Researcher: The target is Immunity protein 22, from Bacteroidota.

Target sequence: MDSNYLPKTEIELEHWTSENCFNFNSYSINGNSIYEGFGIDKSGGLYIWYYTERGQKDNLKYFKTENEIIEYAFNQIKSDKWAKTHCIGFSTDINKCTDLKSELQKMNIEFFEDKIPYYGIDKPVYRVFVLGCDIQKTEHLKDKYYTEK

Starting minibinder: SEEIRRRFYDWLWGGSHDIPRRLARLRRRWAELVARFEAGEATSDELEEAQVIVEFIEANQDYLAEQLGPAVDVNDYFGYDPALGERIARAPLP

This is the structural model for those sequences.
Amino acid sequence: MDSNYLPKTEIELEHWTSENCFNFNSYSINGNSIYEGFGIDKSGGLYIWYYTERGQKDNLKYFKTENEIIEYAFNQIKSDKWAKTHCIGFSTDINKCTDLKSELQKMNIEFFEDKIPYYGIDKPVYRVFVLGCDIQKTEHLKDKYYTEK
Amino acid sequence: SEEIRRRFYDWLWGGSHDIPRRLARLRRRWAELVARFEAGEATSDELEEAQVIVEFIEANQDYLAEQLGPAVDVNDYFGYDPALGERIARAPLP
Repeated sequence: MDSNYLPKTEIELEHWTSENCFNFNSYSINGNSIYEGFGIDKSGGLYIWYYTERGQKDNLKYFKTENEIIEYAFNQIKSDKWAKTHCIGFSTDINKCTDLKSELQKMNIEFFEDKIPYYGIDKPVYRVFVLGCDIQKTEHLKDKYYTEK
Repeated sequence: SEEIRRRFYDWLWGGSHDIPRRLARLRRRWAELVARFEAGEATSDELEEAQVIVEFIEANQDYLAEQLGPAVDVNDYFGYDPALGERIARAPLP
């Protein structure tokens, strides 16, 4: 059960995302730059929930007050399971994936995995993810298990 | 062309780890490149990127079907016409 917490301001929302160790790759909630994702903007006396990709913006919803858009953004981010995920394993070598999972099990850290056809079906990449603030305990493992090569 | 291919895959799988969102992003990019190709405005890099997308969609039909689910046709989802894909695959770089 999530808490009854409900932020009312952009600063409150930003603190909540930081405290819960959400990643910053998909949401612009305090003017931070993102390459792709959703954000909050002000224009013409309105608060705008937008989607952006490659410098283009698509305005999705309009709100009259800060409280309204912050509540909306909070619910969007809170329900986005991927917003809490952190990739700490990334390799074409399944043995690295297996070793990383063993280390996480010994640490009693919850994880999940997938396989993507990075350069095609015959060269998959194996990925391992941790959730939320477990990134603080596991980020150092990326040196060994996160190979972008 | 190896750099274009690498940039495409890094773009496709980088950032958010949400597979449905990655695929929606690919769908939008494909639509953009098709529009520029049909208008005769695609740059050499854009045409090469489109050719990589054709290769990816054609080679990964089963994977894409698995990710999109049984109710969704892969080609319909992407707005992908195999005949247009063949035209793009054969097009000379400007």

Modeller: All structures and outcomes here are computed predictions, not measurements.

Researcher: In the binder's first helix, W13 rests against target I116, P117 and Y118. What does W13->V do to affinity?

Modeller: It sharply reduces predicted affinity, so W13 stays. No reliable binding pose emerges. Valine is probably too small to cover the surface that the tryptophan ring spans.

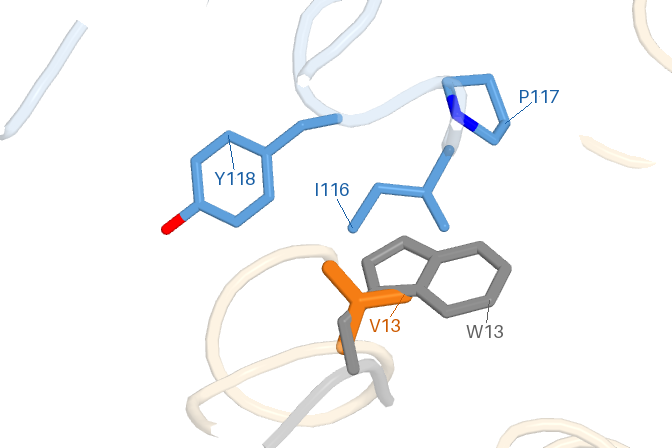
Binder W13->V beside target I116, P117 and Y118, with the old side chain gray, the new one orange and target residues blue. The close-ups each come from a single predicted structure, whose polar contacts are dashed; only those that persist from model to model count as bonds in the text.

Researcher: Binder I19, in the second helix, only grazes target W82, D114, I116 and R127. Is the effect of I19->N positive, negative or null?

Modeller: Negative, by prediction, and I19 is kept. The variant's placement is uncertain, but a polar amide may be poorly suited to this partly hydrophobic spot.

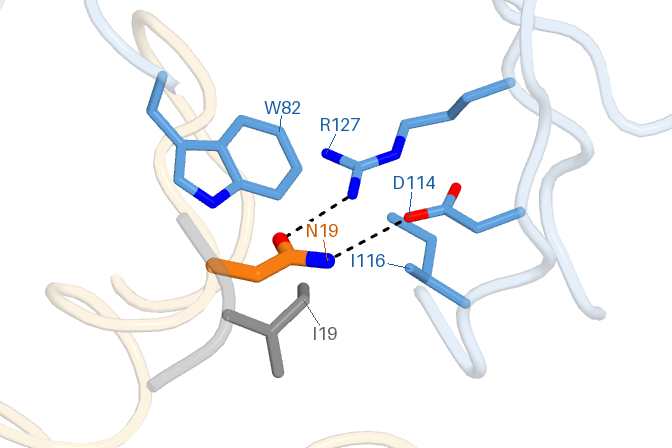
Binder I19->N near target W82, D114, I116 and R127.

Researcher: Back at binder W13, against target I116, P117 and Y118, is it true that W13->R would leave binding unaffected?

Modeller: No, predicted binding drops steeply, with no convincing pose, and the mutation is discarded. Since long arginine fails as well as short valine, the patch seems to need a broad, nonpolar face.

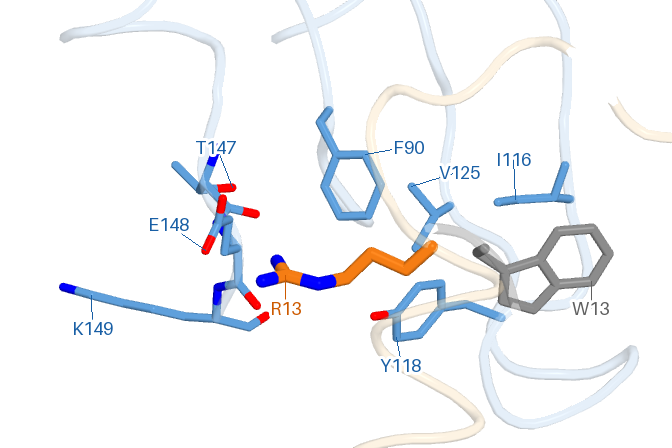
Binder W13->R, overlaid on the earlier pose, near target F90, I116, Y118 and K149.

Researcher: Binder Y63, in the third helix, lies against target P117. Tighter or looser binding after Y63->F?

Modeller: Tighter, as modelled, and this becomes the working design. F63 touches target I116 as well as P117. Elsewhere, binder I19 settles against I116, and binder R21 gains a salt bridge to target D80. Removing the hydroxyl probably lets the ring fit this nonpolar surface better.

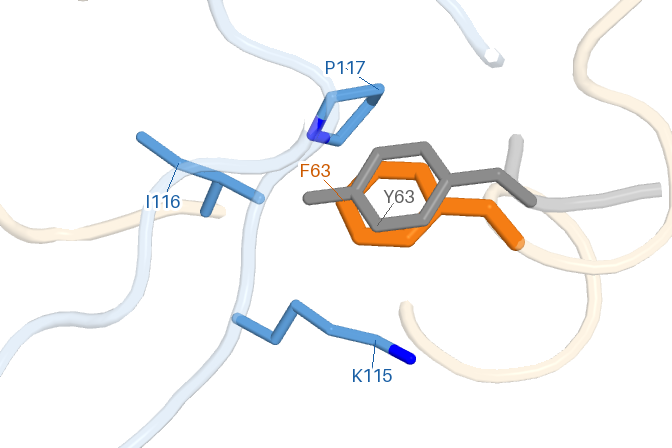
Binder Y63->F beside target K115, I116 and P117.

Researcher: Binder loop residue H17 contacts target W82, C87 and F129, and its backbone hydrogen-bonds to target R127. What does H17->N do to affinity?

Modeller: It leaves predicted affinity about the same, so H17 remains. Asparagine loses C87 but retains the other contacts, including the backbone bond, which may explain the tolerance.

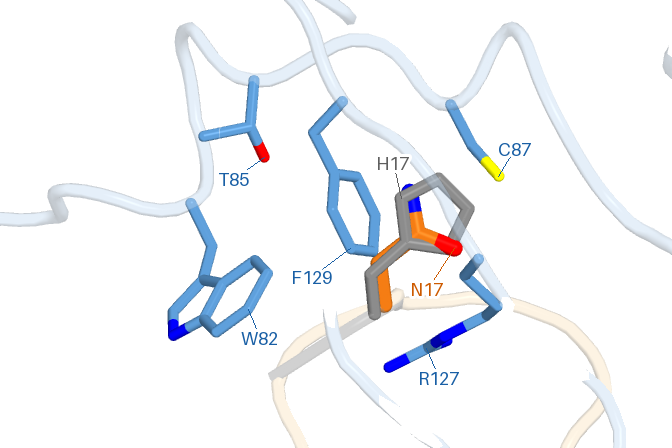
Binder H17->N among target W82, T85, C87, R127 and F129.

Researcher: In the second helix, binder R21 hydrogen-bonds to target S26, leans on F38 and pairs with D80. Is the effect of R21->H positive, negative or null?

Modeller: Negative in the prediction, so R21 stays. Histidine instead touches target Y51 and E36, hydrogen-bonding to the latter. That apparently cannot replace the reach and positive charge that arginine offers D80.

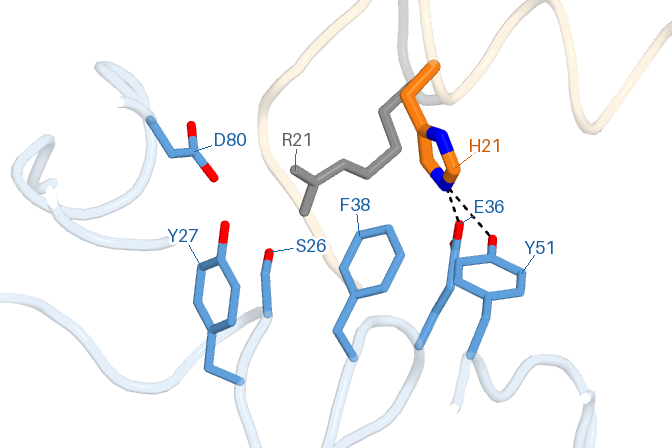
Binder R21->H near target S26, E36, F38, Y51 and D80.

Researcher: Binder E49, in the third helix, forms a salt bridge with target R54. Would E49->T leave binding unaffected?

Modeller: No, binding is predicted to rise, and T49 joins the working design. Threonine makes no consistent target contact. Binder H17 gains contact with target H86, while binder W11 loses contact with R54. These changes don't readily explain the improvement.

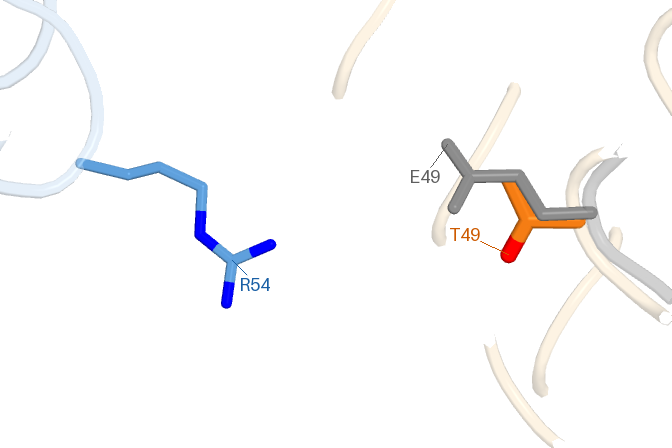
Binder E49->T with target R54.

Researcher: Binder I19 now sits against target I116. Tighter or looser after I19->E?

Modeller: Much looser, by prediction, so isoleucine is retained. There is no dependable pose to inspect. As with asparagine, a polar group probably suits this spot poorly, and a negative charge near target D114 could add to the cost.

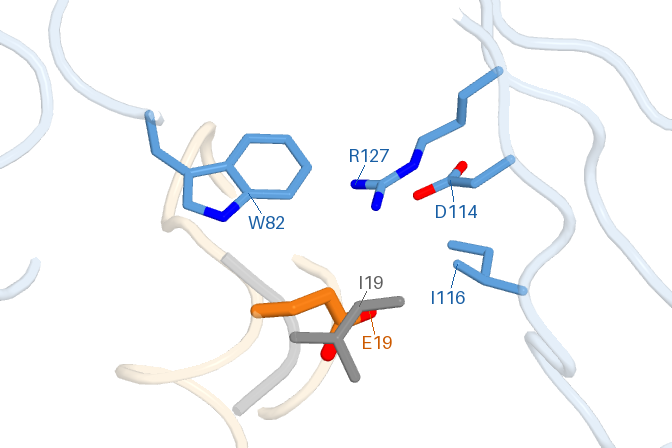
Binder I19->E near target W82, D114, I116 and R127.

Researcher: S16, in the binder's loop, just brushes target S26 and E36. What does S16->E do to affinity?

Modeller: It reduces computed affinity, and S16 stays. Glutamate touches target H86 and C87 and hydrogen-bonds to target N25 and the C87 backbone, while binder I19 gains target D114. However, binder H17 loses target W82, T85 and H86. The new contacts seem to cost the neighbouring histidine more than they return.

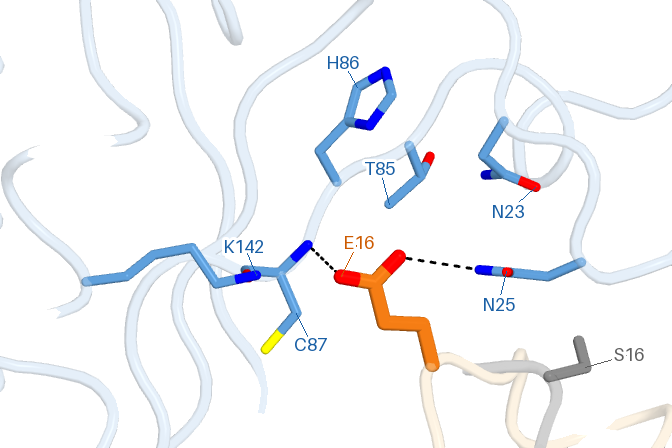
Binder S16->E near target N25, T85, H86 and C87, with the old binder overlaid on the new pose.

Researcher: Binder R25, in the second helix, touches target E36 and salt-bridges to E53, while binder Q61, in the third, has no regular target partner. Is the joint effect of R25->Q and Q61->R positive, negative or null?

Modeller: Positive, as predicted affinity rises, and both enter the working design. Q25 lies against target Y51 and hydrogen-bonds to it, while binder R28 loses its bond to that tyrosine. R61 finds no lasting contact. The amide may suit Y51 well, but neither mutation appears alone, so the credit cannot be assigned.

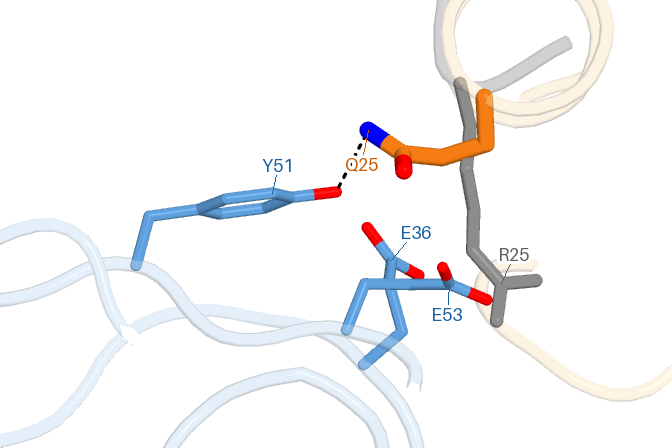
Binder R25->Q beside target E36, Y51 and E53.

Researcher: Binder F63 rests on target P117. Is it true that F63->M would leave binding unaffected?

Modeller: No, modelled binding falls sharply, and F63 stays. The variant has no trustworthy pose. Methionine is hydrophobic, but its flexible chain probably cannot reproduce a flat ring lying against proline.

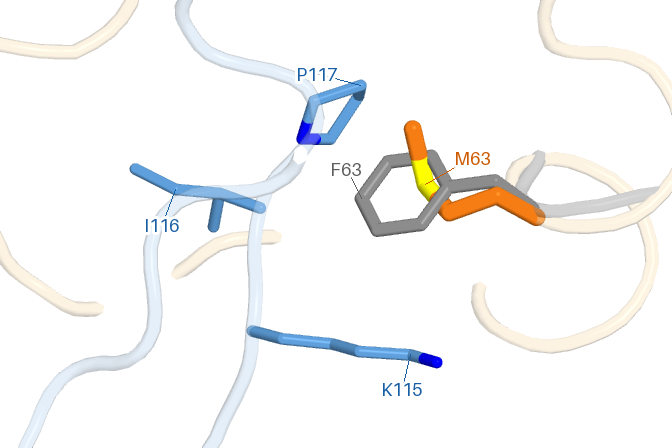
Binder F63->M, overlaid on the earlier pose, beside target K115, I116 and P117.

Researcher: At that same contact with target P117, is binding tighter or looser after binder F63->L?

Modeller: It is predicted to be far looser, again without a reliable pose, so phenylalanine is kept. With tyrosine workable and both nonaromatic replacements poor, the ring itself appears to matter.

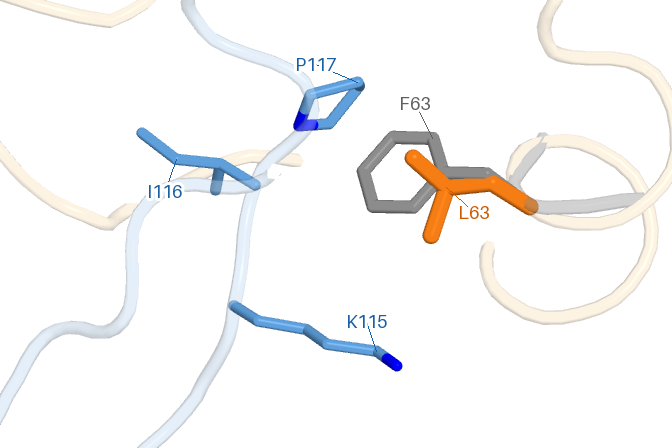
Binder F63->L, overlaid on the earlier pose, beside target K115, I116 and P117.

Researcher: Binder loop residue G15 skims target E36, and binder R21 bonds with target S26 and D80. What do G15->D and R21->H together do to affinity?

Modeller: They greatly reduce expected affinity, and neither is adopted. D15 only grazes target N25, and H21 touches target Y51 in place of arginine's partners. Binder D18 now lies near the like-charged target D80, and binder H17 loses its hydrogen bond to target T85. R21->H alone hurts an earlier design, so it probably contributes, but the share of G15->D is unclear.

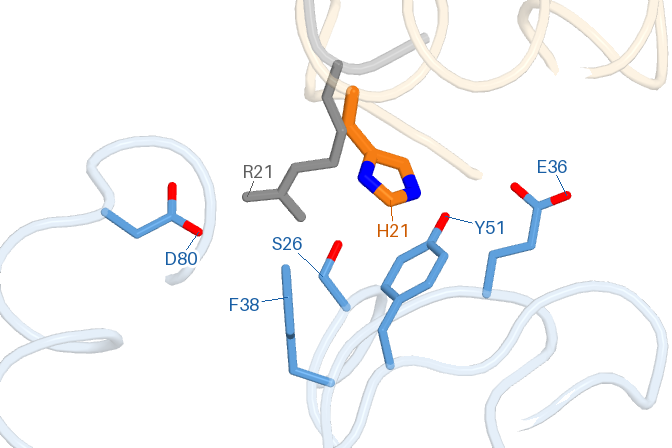
Binder R21->H in the double variant, near target S26, E36, F38, Y51 and D80.

Researcher: Given binder S16's faint contact with target S26 and E36, is the effect of S16->Y positive, negative or null?

Modeller: Strongly negative in the prediction, so serine remains. No clear pose emerges. With glutamate also unfavorable, this loop position may have little room for a larger side chain.

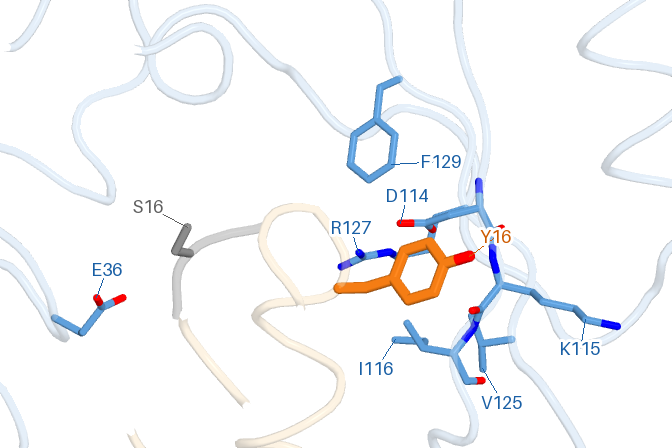
Binder S16->Y, overlaid on the earlier pose, near target E36, D114, I116, R127 and F129.

Researcher: In the first helix, binder Y9 contacts target Y118, Y119 and G120, while binder G14 has no stable contact. Would Y9->M with G14->L leave binding unaffected?

Modeller: Yes, predicted binding is essentially unaffected, and the working design stands. M9 only brushes target P117 and Y118, whereas L14 meets target F90, Y118 and K149. Binder R21 loses its bridge to target D80, binder D18 approaches that like charge, and binder F56 loses P117. Gains and losses may cancel, though the separate effects are unknown.

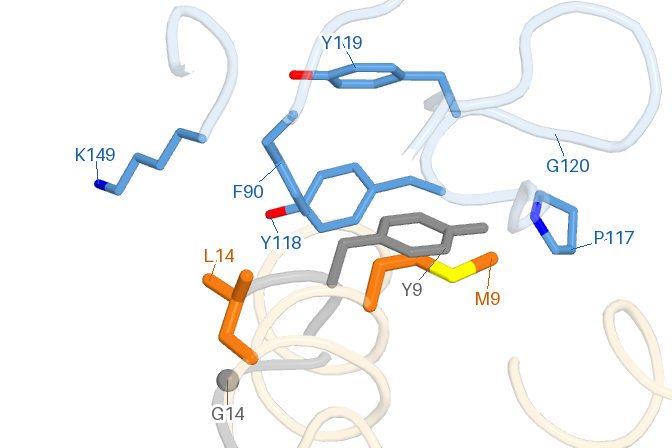
Binder Y9->M and G14->L near target F90, P117, Y118, Y119, G120 and K149.

Researcher: Which design is best overall?

Modeller: The one carrying R25->Q, E49->T, Q61->R and Y63->F. It is predicted to bind far better than the start, with a confidently modelled interface.

Final sequence: SEEIRRRFYDWLWGGSHDIPRRLAQLRRRWAELVARFEAGEATSDELETAQVIVEFIEANRDFLAEQLGPAVDVNDYFGYDPALGERIARAPLP

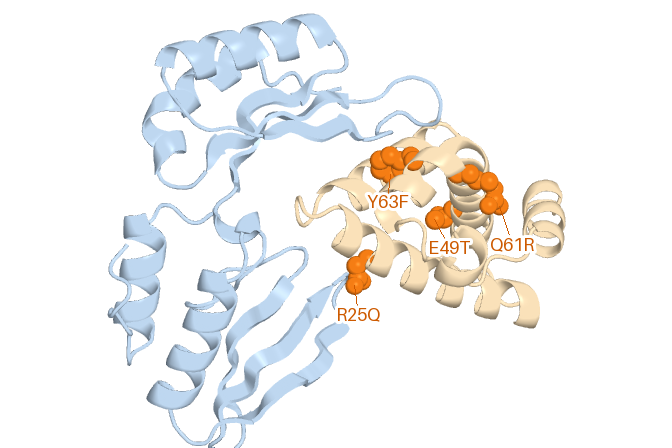
The final complex, with the target pale blue, the binder pale orange and side chains that differ from the start as orange spheres.

Researcher: What does this target want from a binder?

Modeller: The predictions favor nonpolar cover for target I116, P117 and Y118: tryptophan at binder position 13, an aromatic ring at 63, preferably phenylalanine, and hydrophobic isoleucine at 19.

Among polar contacts, they favor a long, positive arginine at binder position 21 to reach target S26 and D80. Binder Q25 against target Y51 is favored in combination with binder R61. In the binder's loop, small serine suits 16, while either histidine or asparagine at 17 can meet target W82 and F129 and keep the backbone bond to R127.

They argue against giving up the rings at binder positions 13 and 63, making 19 polar, enlarging 16 or shortening 21 to histidine. Not every salt bridge needs preserving, however: at binder position 49, they prefer threonine to a glutamate paired with target R54.